# A nanobody against a Rhodobacterales helix-turn-helix protein

How does a nanobody grip a surface where greasy side chains lie among charged residues and loops? It must cover the nonpolar groups without burying polar ones that then lack a partner. That is the problem posed by this HTH cro/C1-type domain-containing protein from Rhodobacterales. All structures and binding effects here are computed, and none is measured.

Target sequence: MKNAETSTNDKYPYAEIGRRLRVLRETTGMNKADYAAICGYNYTRYINWESGHRRMMPDDAIILCEKFGVTLDFIYRGIEAQLPHSLLIAMSSKPRDKATKMSNETPE

Starting nanobody: QVQLQESGGGLVQAGGSLRLSCAASGSGLGNAFFGWYRQAPGKQREFVAISLVRNDAYAGSVKGRFTISRDNAKNTVYLQMNSLEPEDTAVYYCNVALGLKVYWGQGTQVTVSA

A model of the two together, with the target as the first chain:
């Protein structure tokens, strides 16, 4: 029986894992339904992982490692040292819609 | 820093095929995720396909008919569209995520006549 005797974060005990899952998904620009489908996840299970309500199991996390090149240490512990540099950069930015105020950006 | 140039759209009869291309310029694209999206008139932009590290993935409505491929030497992603249906009529966009930005092409019109 897992019971919260404290109110803080008792609904979302895995929020930091969920946040990293959300950042990875948002890097692709995909909504939750399409993303879960391409990963082979049941939709309800995926949204519970991303919110932090449930903890993603290692077999499911390995699918993300294979598809995206992330690591279990990143997913569960937030360790970024072993991620490819270009992936780390992509995940540190916020995806944008096609900008009505902006064209494609070319810094030069 | 990244520019995307789409090509290959046009008018085709139902049952036909088209191949879209998206040429990307810029640096640091090695692990970038390239995707194809489409937007029909009056509808929201929807996911079509994405090129992942080891495999590709598709929206259910196009699976088995469309194939994404990538030529890393040319920084170009392709969308082969077979067995086209009128419901595939849309502006098709490619995108790539890099750094702080998601970059979009300007789109190419695909029109499938009955």
């Amino acid at each position: 029986m897992k019971n919260a005797e404290t109110s803080t974060n008792d609904k979302y005990p895995y929020a930091e894992i969920g946040r990293r899952l959300r950042v990875l998904r948002e890097t692709t620009g995909m909504n939750k339904a399409d993303y879960a489908a391409i990963c082979g996840y049941n939709y309800t299970r995926y949204i519970n992982w991303e919110s932090g309500h449930r903890r993603m199991m290692p077999d499911d996390a390995i699918i993300l490692c294979e598809k995206f090149g992330v690591t279990l240490d990143f997913i569960y512990r937030g360790i970024e040292a072993q991620l490819p540099h270009s992936l780390l950069i992509a995940m540190s930015s916020k995806p944008r819609d096609k900008a009505t105020k902006m064209s494609n950006e070319t810094p030069e | 820093q990244v520019q995307l140039q789409e090509s290959g759209g046009g008018l085709v009869q139902a049952g036909g095929s088209l191949r879209l291309s998206c040429a990307a310029s810029g640096s640091g694209l090695g692990n970038a995720f390239f995707g194809w999206y489409r937007q029909a008139p009056g509808k929201q932009r929807e996911f079509v396909a994405i090129s992942l590290v080891r495999n590709d993935a598709y929206a259910g409505s196009v699976k088995g008919r469309f194939t994404i491929s990538r030529d890393n030497a040319k920084n170009t992603v392709y969308l082969q569209m077979n067995s086209l249906e009128p419901e595939d009529t849309a502006v098709y966009y490619c995108n790539v995520a890099l750094g702080l930005k998601v970059y979009w092409g300007q789109g190419t019109q695909v029109t499938v006549s009955a």

Numbering runs sequentially along each chain, without an antibody scheme. Mutated residues always belong to the binder, and the partners they touch belong to the target.

At the start, the binder's Phe33 in CDR1 and Leu52 and Val53 in CDR2 gather around target Phe68. Binder Phe47, Ile50 and Ala57 cover target Met30, Asp34 and Ile38, while CDR3 reaches target Ser93 and Glu105.

## CDR1 and CDR2 around target Phe68

Step 1 changes asparagine 31 to threonine, valine 53 to leucine and alanine 57 to valine. Asn31 grazes Ser86, Val53 lies against Phe68 and shares a backbone hydrogen bond with Lys67, and Ala57 meets Ile38. The combination seems to diminish predicted affinity sharply. No reliable pose emerges to show which mutation is responsible, and the starting design stays.

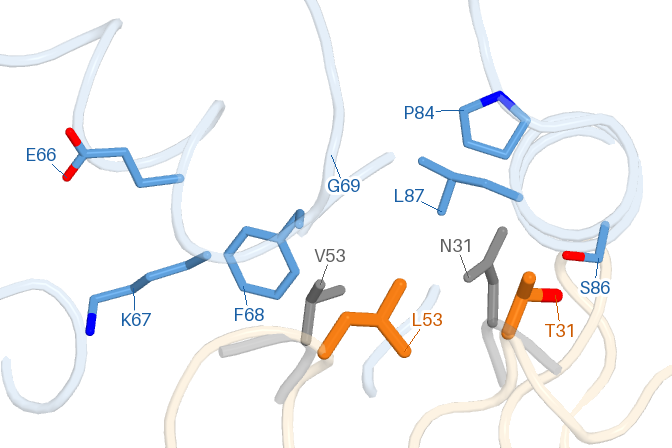
Leu53 and Thr31, overlaid on the earlier pose near target Lys67, Phe68 and Ser86, with old side chains gray, new ones orange and target residues blue. Dashes in these pictures mark polar contacts in a single prediction; some don't hold up in repeat predictions, and the text doesn't count them.

Step 2 changes only phenylalanine 33, which rests on Phe68 and Leu87, to leucine. In the model, this probably impairs binding severely. The variant has no dependable pose and is dropped. Leucine is also hydrophobic, so this design may rely on the ring's broad, flat shape.

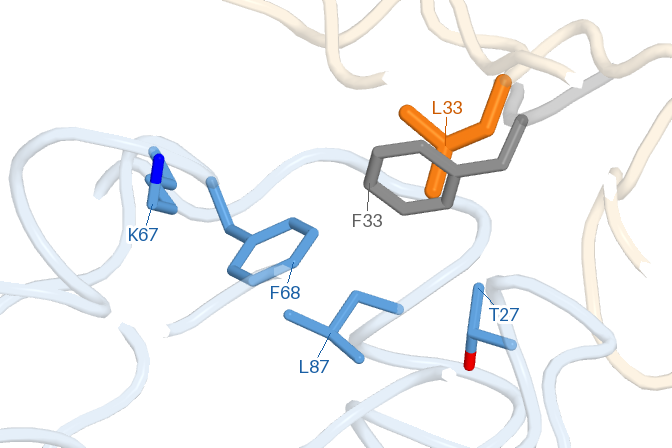
Phenylalanine 33 to leucine, beside target Thr27, Phe68 and Leu87.

## CDR3 and the neighbouring loops

Step 3 changes leucine 100, which leans on Ser93, to glycine. The predicted interaction gains strength over the best design so far, and Gly100 is carried forward. The pose shifts: Gly100 only brushes Ala90, Ser93 and Lys94, while binder Phe33 picks up Thr28. Removing a greasy side chain beside a polar loop may let the binder settle more closely elsewhere.

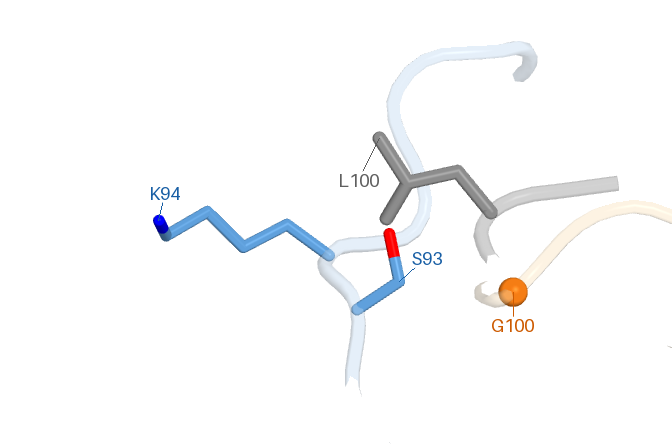
Leucine 100 to glycine near target Ser93 and Lys94, with the old binder laid onto the new pose.

Step 4 changes phenylalanine 33 to proline, glycine 99 to tyrosine and valine 102 to lysine. Phe33 now spans Thr27, Thr28, Phe68 and Leu87, the Gly99 backbone hydrogen-bonds to Ser93, and Val102 skims Gly29. In the calculation, the trio appears to compromise binding badly and is discarded. The placement is too uncertain to read contacts from.

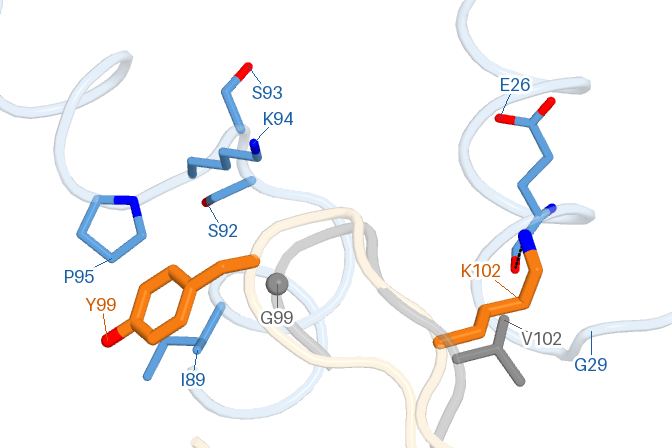
Glycine 99 to tyrosine and valine 102 to lysine, with target Gly29 and Ser92 through Pro95.

Step 5 changes leucine 52 to isoleucine, arginine 54 to lysine and alanine 57 to proline. Leu52 touches Lys67 and Phe68, Arg54 touches Glu66, and Ala57 touches Ile38. Per the model, binding moves steeply downward, and nothing is kept. No trustworthy pose remains, though altered branching and a rigid proline could each distort CDR2.

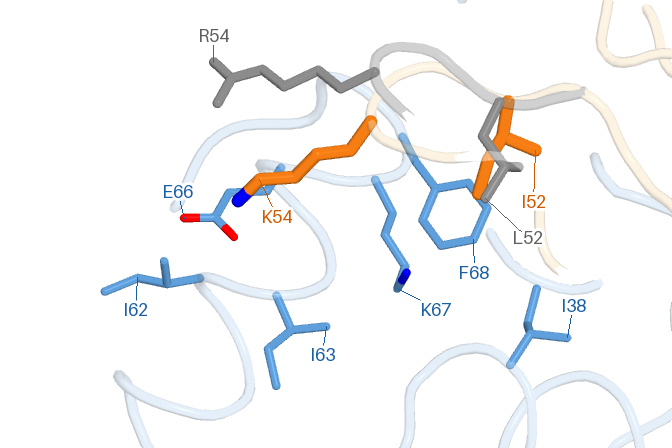
Lys54 and Ile52, overlaid on the earlier pose near target Glu66, Lys67 and Phe68.

Step 6 changes phenylalanine 33 to tyrosine, alanine 97 to glutamine and leucine 98 to isoleucine. Phe33 sits between the threonine pair and Phe68, Ala97 meets Thr27, and Leu98 grazes Ala90. With these mutations, modelled binding is likely to be much poorer. The variant docks unreliably and is set aside. Added polar groups near Thr27 might lack partners, but no mutation is isolated.

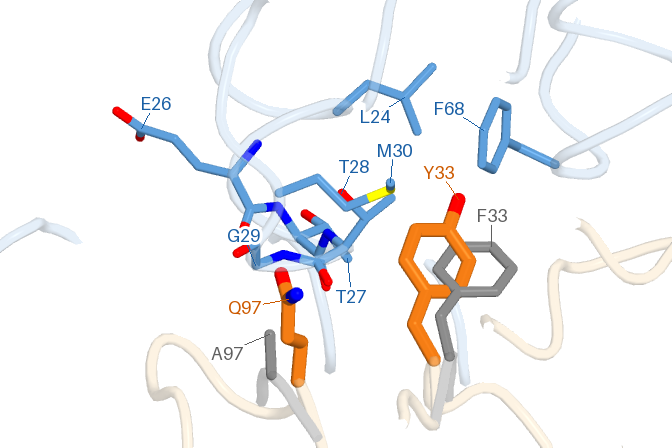
Tyr33 and Gln97, overlaid on the earlier pose near target Thr27, Thr28 and Phe68.

Step 7 changes valine 102, in faint contact with Gly29, to lysine. This seems to leave predicted affinity intact, and valine stays. In a shifted pose, Lys102 lies against Gly29 and hydrogen-bonds to its backbone. Such a bond may merely replace one to water.

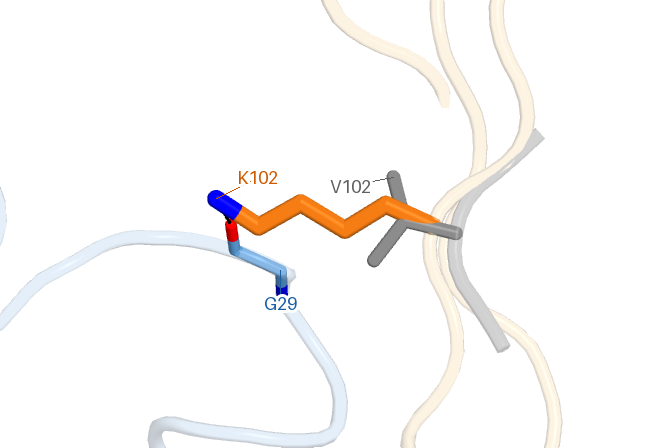
Valine 102 to lysine near target Gly29, with the old binder laid onto the new pose.

Step 8 changes leucine 52 to tryptophan, alanine 97 to leucine and valine 102 to threonine. The old residues meet Lys67 and Phe68, Thr27, and marginally Gly29, respectively. The set probably impairs modelled binding greatly and is dropped. Crowding by the two larger side chains is plausible, but there is no convincing pose to check.

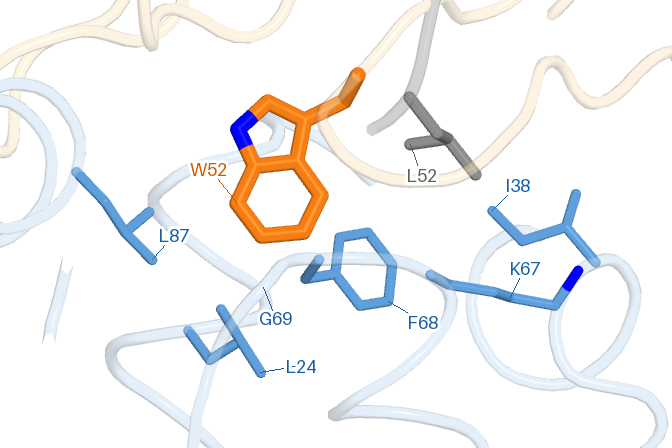
Leucine 52 to tryptophan, overlaid on the earlier pose near target Ile38, Lys67 and Phe68.

## The patch from target Thr27 to Phe68

Step 9 changes phenylalanine 33 to proline alone, removing the ring that touches Thr27, Thr28, Phe68 and Leu87. The predicted interaction loses much of its strength against the best design so far, which stands. No settled pose is found. On this background, proline is enough to cause the loss, so it could also account for step 4.

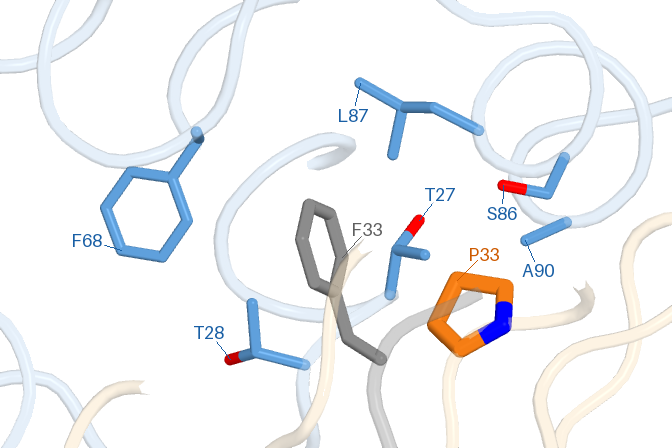
Phenylalanine 33 to proline, among target Thr27, Thr28, Phe68 and Leu87.

Step 10 changes phenylalanine 33 to leucine, arginine 54 to aspartate and asparagine 95 to tyrosine. Phe33 bridges the same patch, Arg54 lies on Glu66, and Asn95 brushes Gly29. These mutations appear to compromise computed binding heavily and are not kept.

The binder shifts, leaving Leu33 with only Thr27 and Asp54 just reaching Pro84. Tyr95 hydrogen-bonds to the Thr28 backbone and binder Asn55 meets Lys67, but binder Val53 and Ala57 lose Phe68 and Ile38. The new contacts apparently cannot replace the lost hydrophobic packing.

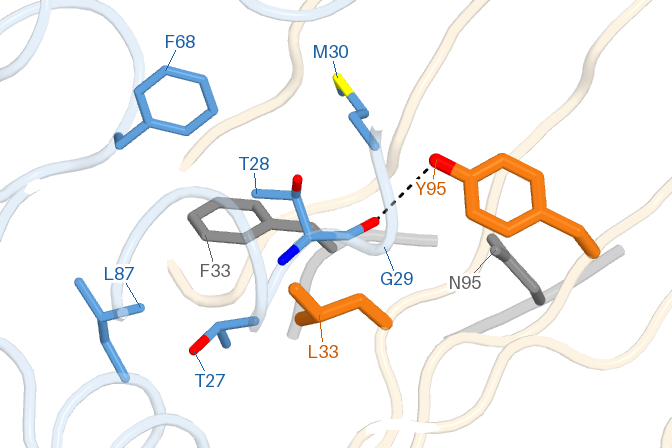
Phenylalanine 33 to leucine and asparagine 95 to tyrosine, with target Thr27, Thr28 and Phe68.

Step 11 changes asparagine 31 to arginine, arginine 54 to glutamine and asparagine 95 to leucine. Asn31 now hydrogen-bonds to Ser86, Arg54 meets Glu66, and Asn95 skims Gly29. Per the model, binding moves far downward, so all three are discarded. With the pose uncertain, the loss of polar pairings is only a possible explanation.

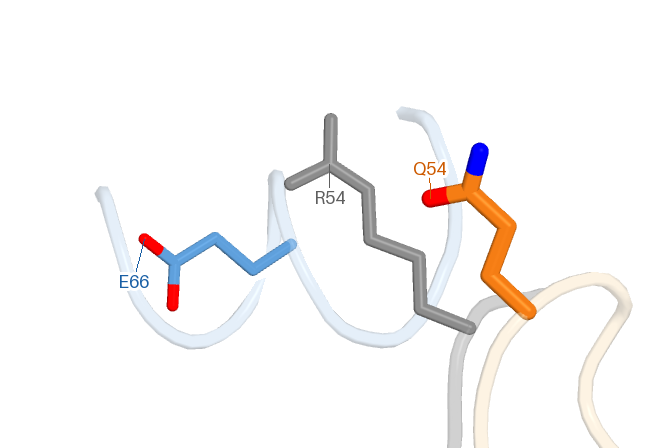
Arginine 54 to glutamine, overlaid on the earlier pose beside target Glu66.

Step 12 changes phenylalanine 33 to leucine, valine 53 to phenylalanine and glycine 99 to asparagine. Phe33 and Val53 both touch Phe68, and the backbones of Val53 and Gly99 bond to Lys67 and Ser93, respectively. If these changes are made, predicted binding is likely to be far poorer. The variant has no credible pose and is dropped. Leu33 is a suspect, given step 2.

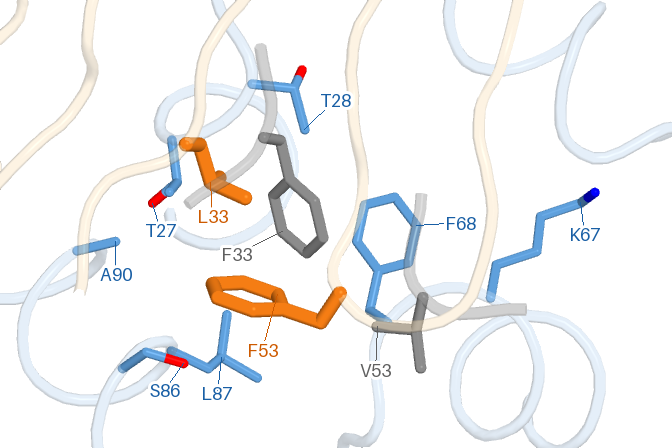
Phenylalanine 33 to leucine and valine 53 to phenylalanine, around target Lys67, Phe68 and Leu87.

## The rim near target Lys67, Ser86 and Lys94

Step 13 changes valine 53 to proline, alanine 97 to valine and glycine 99 to tyrosine. Val53 lies on Lys67 and Phe68, Ala97 on Thr27, and Gly99 bonds to Ser93. The combination seems to enhance predicted affinity, and all three are carried forward.

Pro53 keeps Phe68 but gives up the backbone bond to Lys67. Val97 stays on Thr27, and Tyr99 trades the Ser93 bond for packing against Lys94. Proline may stiffen CDR2, valine may fill space, and an aromatic ring suits lysine's hydrocarbon stem, but their shares cannot be separated.

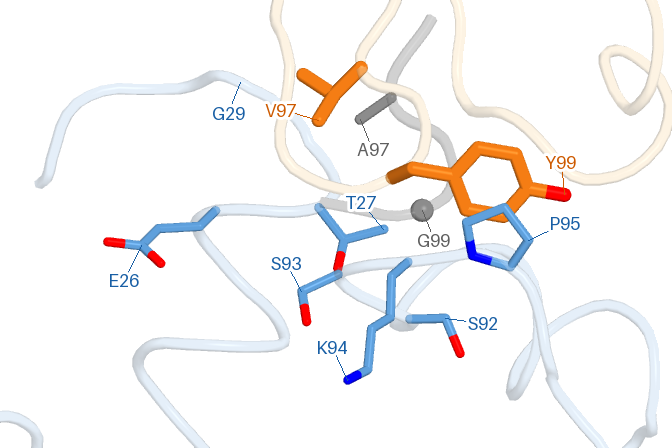
Alanine 97 to valine and glycine 99 to tyrosine, with target Thr27, Ser93 and Lys94.

Step 14 changes asparagine 31 to isoleucine, proline 53 to alanine and tyrosine 58 to serine. Asn31 rests on Ser86 and Ile89, Pro53 on Phe68, and Tyr58 grazes Ile38. This probably makes no difference to modelled binding and is not adopted.

Ile31 only brushes Ser86, Ala53 has no lasting contact, and Ser58 still grazes Ile38. Gains elsewhere may compensate: binder Ala32 meets Ser86, Leu52 meets Lys67, and Asn55 bonds to the Glu66 backbone.

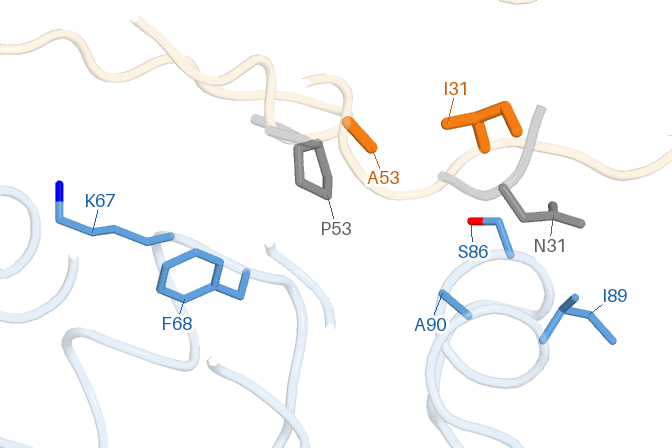
Asparagine 31 to isoleucine and proline 53 to alanine, near target Phe68, Ser86 and Ile89.

Step 15 changes asparagine 55, which has no persistent partner, to serine. The computed interaction gains strength over the best design so far, and Ser55 is kept. It touches Lys67 only lightly, but binder Leu52 now packs against that lysine. The smaller side chain may let CDR2 sit closer.

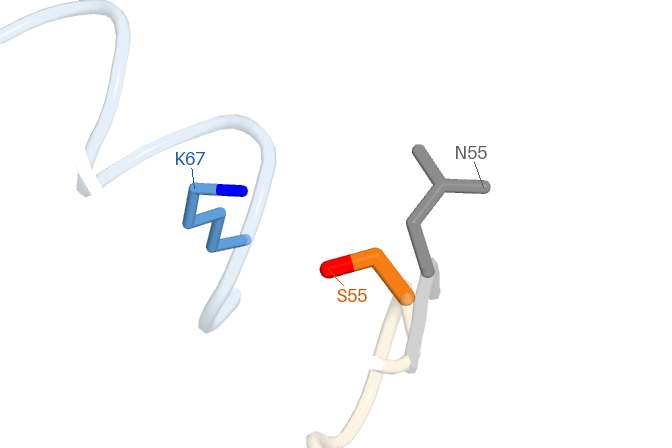
Asparagine 55 to serine, beside target Lys67.

Step 16 changes phenylalanine 33 to proline, arginine 54 to leucine and lysine 101 to glutamate. Phe33 touches Thr27, Thr28, Phe68 and Ala90. Arg54 lies along Glu66, Lys67 and Gly69, sharing a backbone bond with Lys67, while Lys101 has no regular partner. In the calculation, the set appears to be neutral, and it is not retained.

Pro33 touches both threonines and Leu87, Leu54 keeps arginine's contacts and adds Phe68, and Glu101 stays free. Binder Tyr99 gains packing and a backbone bond with Ile89, and Ser55 presses on Lys67, although Asn31 loses Ser86. Unlike in step 9, proline is tolerated, perhaps because other contacts now share the load.

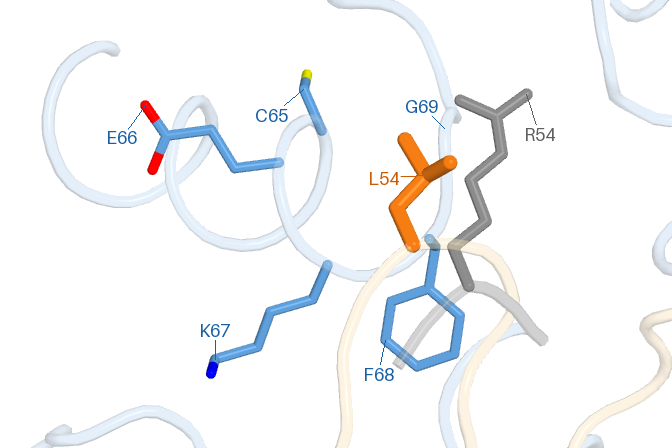
Arginine 54 to leucine, along target Cys65 through Gly69.

Step 17 again changes valine 102, now without a stable contact, to lysine. Per the model, binding moves neither up nor down, and valine remains. Lys102 once more touches Gly29 and bonds to its backbone, apparently for no net gain.

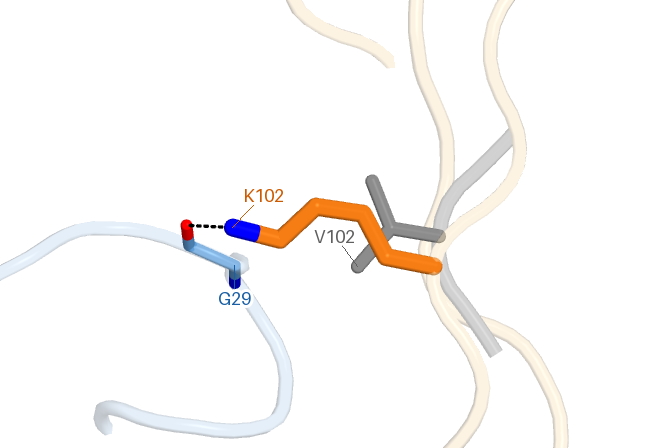
Valine 102 to lysine, beside target Gly29.

Step 18 changes alanine 32 to phenylalanine, arginine 54 to leucine and lysine 101 to glutamate. Ala32 and Lys101 lack consistent partners, while Arg54 follows Glu66, Lys67 and Gly69. With these mutations, predicted binding is likely to be poorer, and they are dropped. Phe32 reaches Ser86, Leu54 repeats its step 16 contacts, and Glu101 remains free. The contacts do not explain the decline.

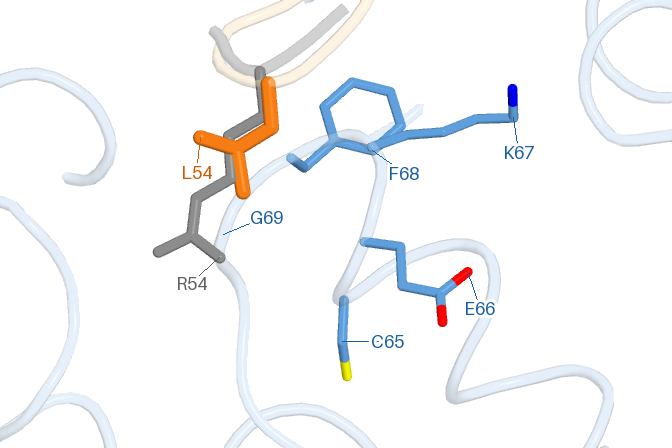
Arginine 54 to leucine, with target Glu66, Lys67, Phe68 and Gly69.

## What this target wants from a binder

The best design overall comes from step 15 and carries Pro53, Ser55, Val97, Tyr99 and Gly100. It is predicted to bind far better than the start, with a confidently modelled interface.

Final nanobody: QVQLQESGGGLVQAGGSLRLSCAASGSGLGNAFFGWYRQAPGKQREFVAISLPRSDAYAGSVKGRFTISRDNAKNTVYLQMNSLEPEDTAVYYCNVVLYGKVYWGQGTQVTVSA

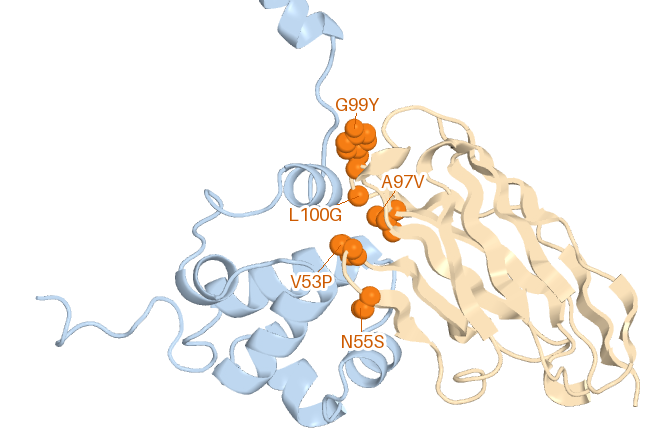
The final complex, with the target pale blue, the binder pale orange and side chains that differ from the start as orange spheres.

The predictions favor hydrophobic cover over two target patches. Binder Phe33, Leu52 and Pro53 surround Phe68, with Phe33 also reaching Thr27 and Thr28. Binder Phe47, Ile50 and Ala57 cover the surface around Met30 and Ile38, though none was tested alone.

At the rim, they favor small residues at binder positions 55 and 100, the two gains traced to single mutations. Val97 against target Thr27 and Tyr99 along Ser92 through Pro95 are supported as a group with Pro53. Binder Asn31 rests on Ser86 and Ile89, and Arg54 supplies a backbone bond to Lys67 that leucine can also make.

The predictions argue against replacing binder Phe33: leucine and tyrosine appear only in much weaker variants, and proline is tolerated in just one later combination. Bulkier residues at 52, 53 and 57 also warrant caution, although they were tried only with other mutations. An extra hydrogen bond at the edge, such as Lys102 makes, brings no predicted benefit.